# Designing a minibinder against pseudoazurin

The target was pseudoazurin: MRFVLPLLFFAGLFATGAHAEVHEVKMLNRNSTGNMVYEPDFVRLKPGDSIRFRAANVSHDAASIPEMLPAGAEAFKGKINEEIEVTFTAPGTYGIKCIPHYGMGMVMLVQVGDEPVDAIAVPERLPPLAKRRFQEILQRAKNPEAGG

The starting minibinder was: QTKEEYYEKLAEKVMTDERTEKLSELDSEDLFFGYKIIIDAMVERMTDEEELEEAIAKMQKLLDEKIEEEQ

Folding the sequences together gives this model.
């Protein structure tokens, strides 16, 4: 009499059908919001989404701002004109700069997760024009009907 | 000539090891306008990435200081 029970309990780890998205961000000399810009300059992501940076104009890059990097996130630094693709997994607020044009305020925000825009804080110790640009980005994100 | 032409000529002097004294005499608006032209000229002509980043950091610091002095 044999009753070797089902050894095969496959708890199949079905990968949920969550589609990781790749968002494109252009690095530009100018758009309707100003000079030396990312477009878009605010992106909300789910964990696992990616951004591909497009060198639409020359002399730009994309690098993490160390003071604006969530716990557990990996820093990144593209070369000038390099079209890097970055996957964002750690929840939180990421600041991204163009190293050559950081002093001119060439920055963007990435929010991974559902934290409200009103809860996003900008560090005090940033270049003045970068801080101003972050404030403008947040104002537009709070008022999406006025956003261009 | 135009401000753009002026700053292009100044960028050449900065890259040929001329003094940054003229840059420090500018107010923040003029320095901001010239910053892009000078940085783009440096990016185009300098091949050593570490030297380029150091030069960018010096320009950034100068601009930041001028803006803060005027506030």
């Amino acid at each position: 009499m044999r009753f070797v029970l089902p050894l095969l309990f496959f708890a199949g780890l079905f990968a949920t059908g969550a589609h990781a998205e790749v968002h494109e961000v252009k690095m530009l000399n100018r758009n309707s919001t100003g000079n030396m810009v990312y477009e878009p300059d605010f992106v909300r992501l789910k964990p696992g989404d990616s951004i591909r940076f497009r060198a639409a104009n020359v002399s730009h890059d994309a690098a993490s701002i160390p003071e604006m990097l969530p716990a557990g996130a990996e820093a990144f630094k593209g070369k000038i004109n390099e079209e890097i693709e970055v996957t964002f997994t750690a929840p939180g607020t990421y600041g991204i700069k163009c190293i050559p044009h950081y002093g001119m305020g060439m920055v963007m925000l990435v929010q991974v997760g559902d934290e409200p825009v009103d809860a996003i804080a900008v560090p005090e110790r940033l270049p003045p024009l970068a801080k101003r640009r972050f404030q403008e980005i947040l104002q537009r994100a709070k008022n999406p009907e006025a956003g261009g | 000539q135009t401000k753009e032409e002026y700053y292009e000529k100044l960028a050449e002097k900065v890259m040929t090891d001329e003094r940054t004294e003229k840059l420090s005499e500018l107010d923040s608006e003029d320095l901001f306008f010239g910053y892009k032209i000078i940085i783009d000229a440096m990016v185009e002509r300098m091949t050593d990435e570490e030297e380029l980043e150091e030069a960018i950091a010096k320009m950034q610091k100068l601009l930041d200081e001028k803006i803060e002095e005027e506030q």

Every structure and binding outcome here was computed, and none was measured.

## D64N, E68S and Q71M

Binder D64, in helix 4, rested against target P128. Nearby E68 and the terminal Q71 only grazed target P128 and R132, respectively.

Mutating them together left predicted affinity about the same, so the starting design remained the current lead. N64 still met P128, while S68 and M71 made no lasting contact. The lost negative charges seemed to matter little.

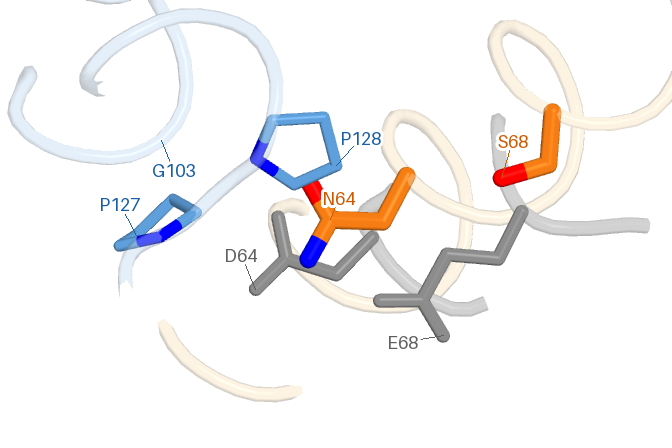
D64N and E68S are shown near target G103, P127 and P128, with old side chains in gray, new ones in orange and target residues in blue. Each close-up shows one of several predicted models, with close polar atoms joined by dashes; only those that persist from model to model count as bonds in the text.

## E49Y

Binder E49, in helix 4, had no stable contact with the target. Predicted binding after E49Y was weaker, and the mutant could not be placed with confidence. The contacts did not explain this loss.

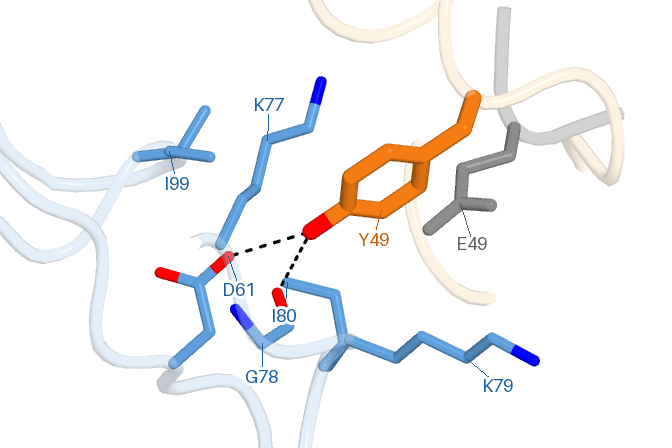
E49Y is shown with target K77, K79, I80 and I99.

## I39E

Binder I39, in helix 3, lay against target P100. Glutamate here appeared to impair modelled binding. No reliable complex emerged, perhaps because a charge is costly to bury against a nonpolar proline ring.

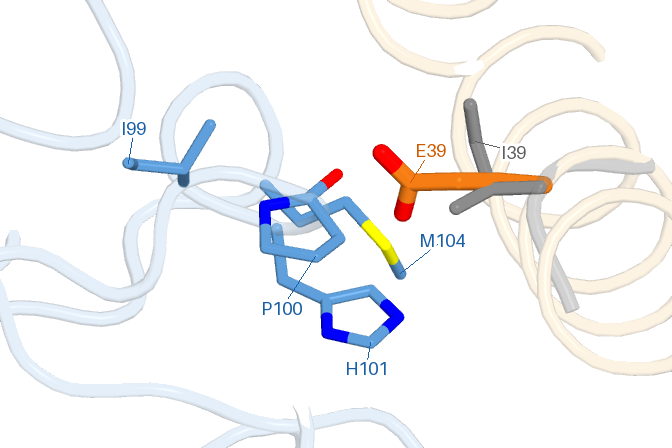
I39E is overlaid on the earlier pose near target I99, P100, H101 and M104.

## I39K

The next mutant replaced the same isoleucine, beside target P100, with lysine. This weakened predicted affinity and left the binding mode uncertain. Since both charges fared poorly, the site probably favored a nonpolar side chain.

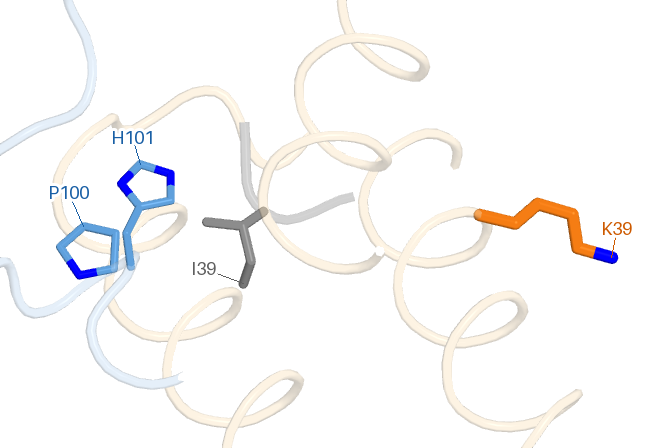
I39K is overlaid on the earlier pose beside target P100 and H101.

## D64E

Binder D64, which touched target P128, was lengthened by a methylene group while keeping its charge.

Predicted binding after D64E was stronger, and this mutant became the current lead. E64 reached target P127 as well as P128. Because the similarly sized asparagine had made little difference in the first mutant, the gain plausibly came from extra reach along these prolines.

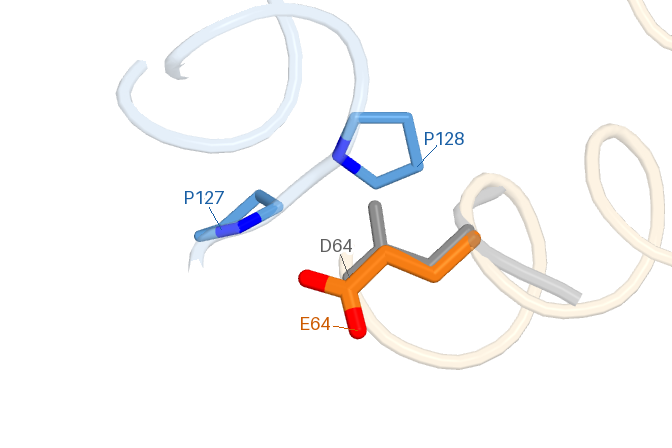
D64E is shown beside target P127 and P128.

## F32Q, I39F and I56A

In helix 3, binder F32 lay against target M104 and L129. Binder I39 and, from helix 4, I56 both touched target P100.

Together the mutations appeared to improve modelled binding greatly, and they joined D64E in the current lead. Q32 kept M104 but lost L129. F39 spread across target S59, I80 and P100, while A56 met target I99 and P100. Elsewhere, binder Y35 gained packing against P100, and binder E49 met target K79 and hydrogen-bonded to the backbone of target I80.

A larger residue at 39 and a smaller one at 56 may have let the helices settle around P100, although this mutant alone could not apportion the credit.

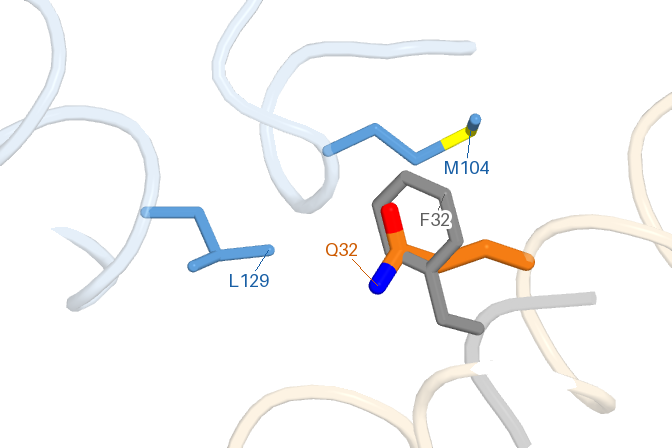
F32Q is shown with target M104 and L129.

## Q32L, A56I and E64A

Binder Q32 touched target M104, A56 met target I99 and P100, and E64 lay along target P127 and P128.

This combination sharply weakened predicted affinity relative to the current lead and gave no dependable pose. Restoring isoleucine may have crowded P100, and alanine lacked glutamate's reach, but neither effect was separated from that of Q32L.

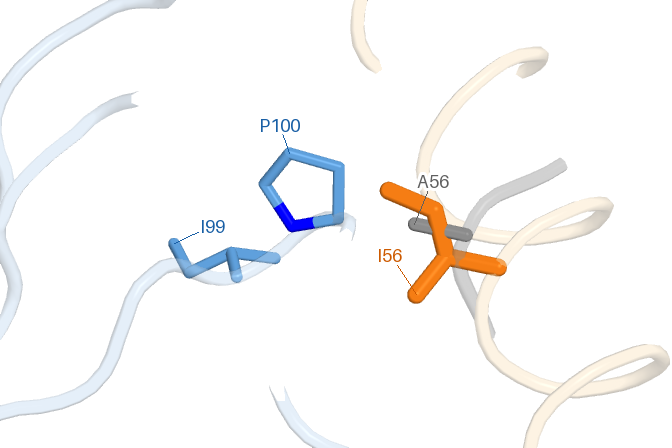
A56I is shown beside target I99 and P100.

## F39V

Binder F39 spanned target S59, I80 and P100. Predicted binding after its replacement by valine was weaker.

V39 reached only P100. Neighboring contacts also rearranged: binder Y35 lost its packing on P100, binder E53 replaced A56 against target I99, and binder L63 traded target G103 for L129. Being nonpolar was apparently not enough at 39, where the ring's breadth probably mattered too.

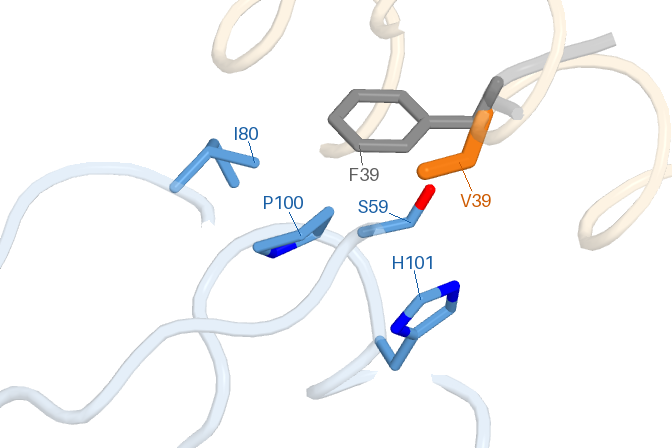
F39V is shown with target S59, I80, P100 and H101.

## F39K, E64D and I67L

Binder F39 covered target S59, I80 and P100. In helix 4, E64 met target P127 and P128, and I67 met target P128 and L129.

The mutations appeared to impair modelled binding severely. K39 retained only P100 and D64 only P128, although L67 added target R132. The binder shifted, its E29 forming a salt bridge with target R30 and its F33 meeting target N29 and R30. Meanwhile, binder Q32 left target M104, and binder Y35 lost its packing and hydrogen bond to P100. The new contacts evidently did not make up for those lost.

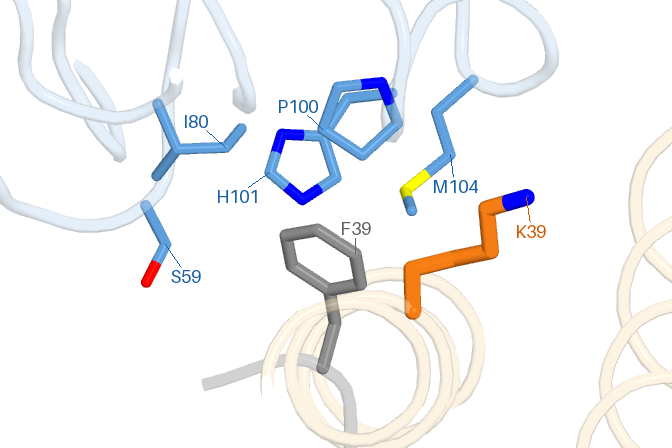
F39K is shown among target S59, I80, P100, H101 and M104.

## T20L

Binder T20, in helix 2, made no persistent target contact. Leucine there left predicted affinity essentially unchanged and was not carried forward. L20 did not engage the target either, presumably lying too far from the interface.

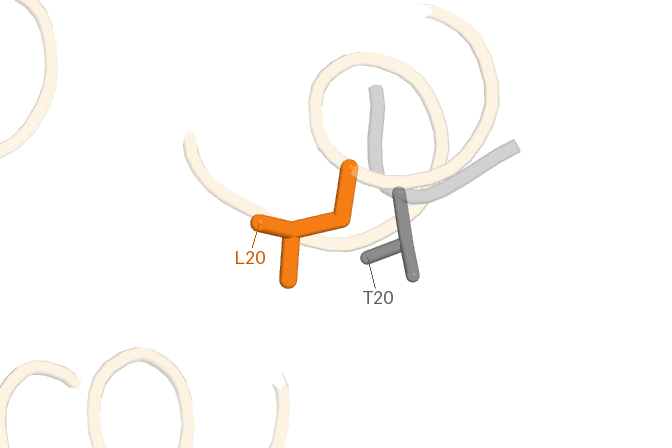
T20L is shown with no target residue close enough to draw.

## F39Q, V43T and L63M

Binder F39 and V43 shared target S59 and I80, with F39 also covering P100. In helix 4, L63 rested on target G103 and M104.

Predicted binding after these mutations was much weaker, with no trustworthy placement. More polar residues at 39 and 43 may have suited I80 and P100 poorly, though L63M could also have contributed.

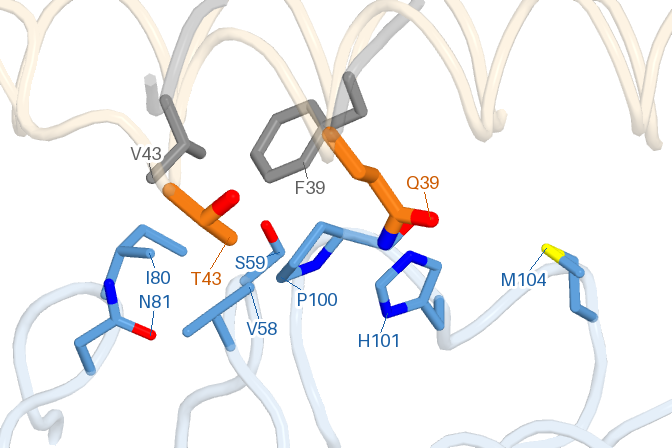
F39Q and V43T are overlaid on the earlier pose near target S59, I80 and P100.

## D40E, E53Y and A56R

Binder D40, in helix 3, hydrogen-bonded to target S59. In helix 4, E53 formed a salt bridge with target K77, and A56 sat against target I99 and P100.

This set appeared to impair modelled binding greatly, leaving the complex poorly defined. Tyrosine could not preserve the salt bridge, arginine may have overfilled alanine's space, and a longer residue at 40 may have misaligned the hydrogen bond.

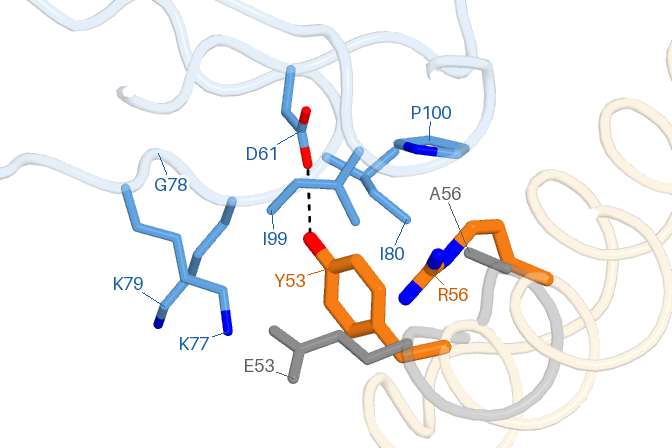
A56R and E53Y are shown near target K77, I80, I99 and P100.

## F39M, A56S and L63K

Binder F39 and A56 both met target P100, among other residues, while L63 contacted target G103 and M104.

The substitutions markedly weakened predicted affinity, and no new contacts could be assigned reliably. Losing the aromatic ring while adding a hydroxyl and a charge probably made a poorer match for this largely nonpolar surface.

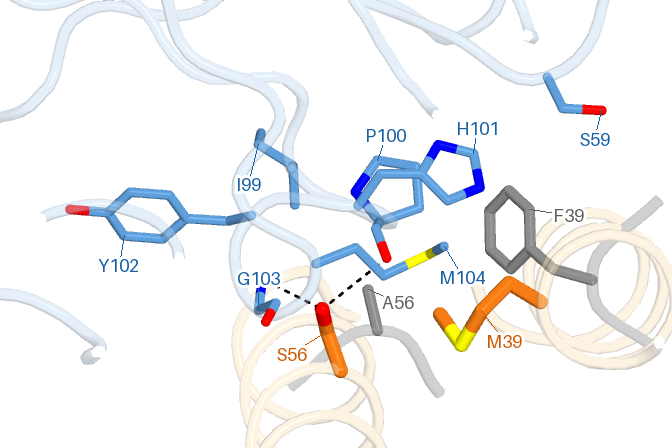
F39M and A56S are shown with target S59, I99, P100 and M104.

## Q60S

Binder Q60, in helix 4, only brushed target Y102, G103 and P127. Predicted binding after Q60S was weaker.

S60 kept just a light touch on G103, and binder E64 lost P127. Despite its faint contacts, glutamine may have helped support the neighboring packing.

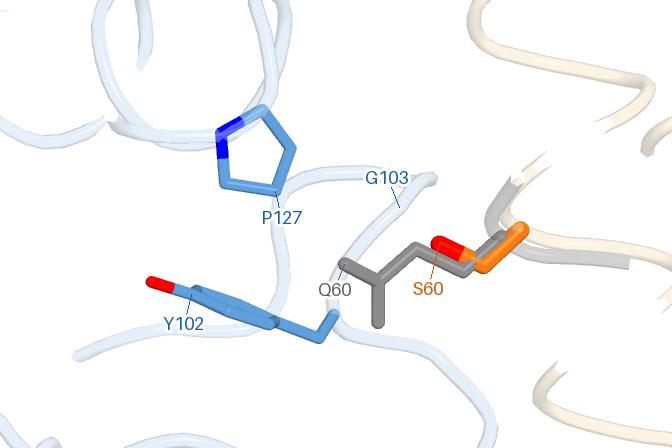
Q60S is shown beside target Y102, G103 and P127.

## Q32E, Y35W and E49K

Binder Q32 touched target M104. Y35, in helix 3, lay against target P100, H101 and M104 and hydrogen-bonded to the P100 backbone. Binder E49 met target K79 and I80, bonding to the latter's backbone.

These mutations appeared to impair modelled binding heavily, and no convincing pose was found. Tryptophan lacked tyrosine's hydroxyl, K49 may have been repelled by K79, and E32 would have put a charge near M104. Any of these could have contributed.

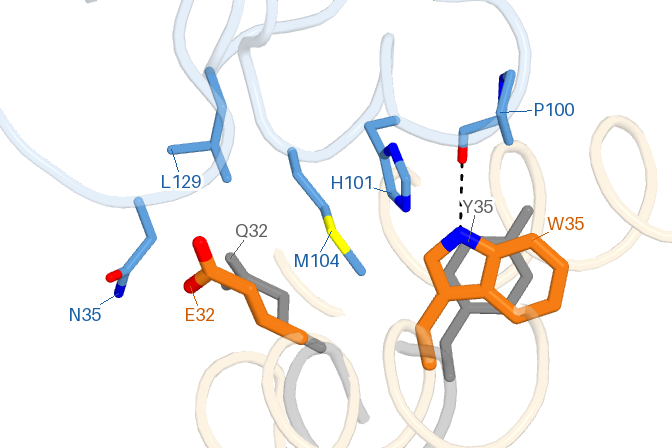
Y35W and Q32E are shown near target P100, H101, M104 and L129.

## Q32L

Binder Q32, which rested on target M104, was now changed to leucine alone. This greatly weakened predicted affinity.

L32 touched target M104 and L129, as the original phenylalanine had, while binder V43 lost target S59. Engaging L129 may have tilted helix 3, but the contacts did not fully explain so large a loss. Q32L might also have accounted for much of the decline when it was combined with A56I and E64A.

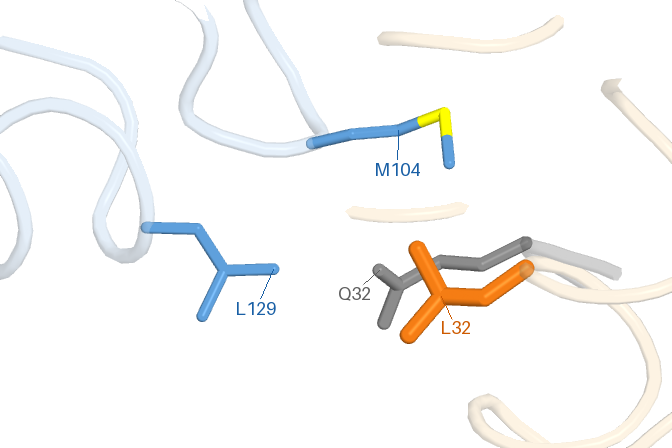
Q32L is shown with target M104 and L129.

## Y35F, F39I and L63F

Binder Y35 hydrogen-bonded to the target's P100 backbone, F39 spanned target S59, I80 and P100, and L63 met target G103 and M104.

Predicted binding after these mutations was far weaker. F35 merely skimmed M104 and I39 reached only P100, while F63 kept leucine's partners. Binder E53 replaced A56 against target I99, and binder E64 lost target P127. The missing hydroxyl at 35 and reduced coverage at 39 were plausible causes, though neither was isolated.

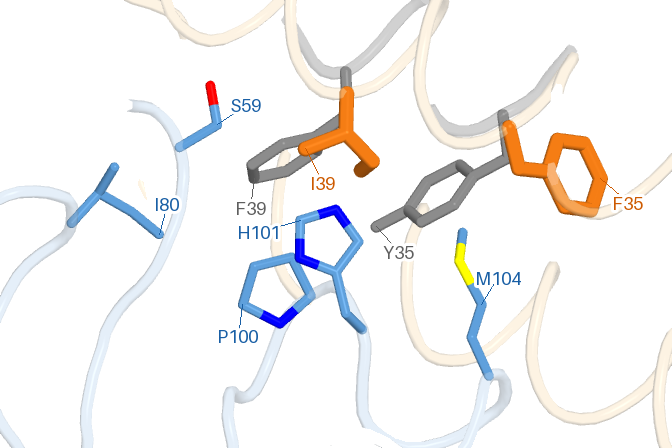
F39I and Y35F are shown among target S59, I80, P100, H101 and M104.

## E53W

Binder E53 paired its charge with target K77. Tryptophan here appeared to impair modelled binding severely.

W53 lay against target I99, and the salt bridge was gone. Binder K36 gained target H101, but binder A56 lost I99, V43 lost target S59, and E49 lost its hydrogen bond to target I80. Both the missing charge and the added bulk probably hurt.

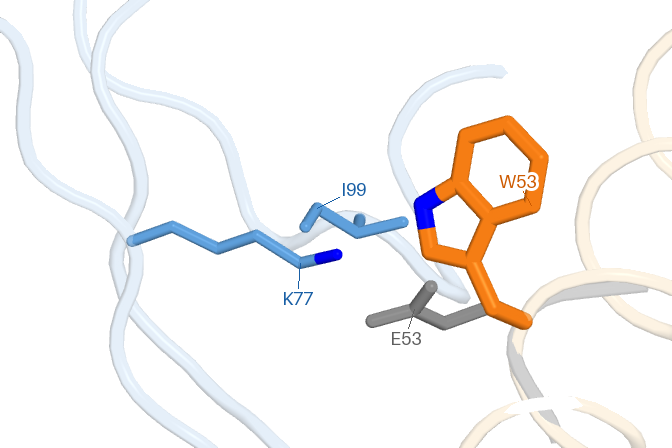
E53W is shown beside target K77 and I99.

## The final design

The best design carried F32Q, I39F, I56A and D64E and was predicted to bind far better than the start, with a confidently modelled interface.

Its sequence was: QTKEEYYEKLAEKVMTDERTEKLSELDSEDLQFGYKIIFDAMVERMTDEEELEEAAAKMQKLLEEKIEEEQ

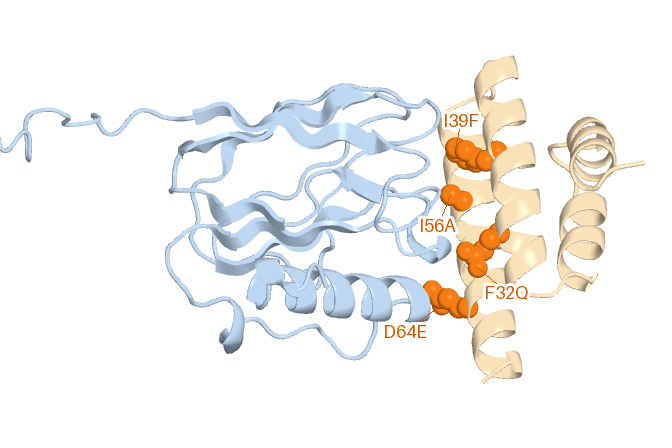
The final complex is shown with the target in pale blue, the binder in pale orange and side chains that differ from the start as orange spheres.

## What the predictions favored

The predictions favored a binder whose helices 3 and 4 fitted around target P100. This called for phenylalanine at binder position 39, reaching target S59 and I80. Tyrosine at 35, bonding to the P100 backbone, and a small alanine at 56 also seemed preferred, although they were changed only in combinations.

Around this center, the preferred binder had nonpolar V43, L63 and I67 against target I80, M104 and L129, respectively. Its acidic D40, E49 and E53 engaged target S59, the I80 backbone and K77. Glutamine suited positions 32 and 60, and glutamate at 64 extended to target P127.

The predictions argued against a charged or small residue at 39, leucine at 32, serine at 60, tyrosine at 49 and tryptophan at 53. Less certainly, they also disfavored bulk at 56 and loss of the hydroxyl at 35.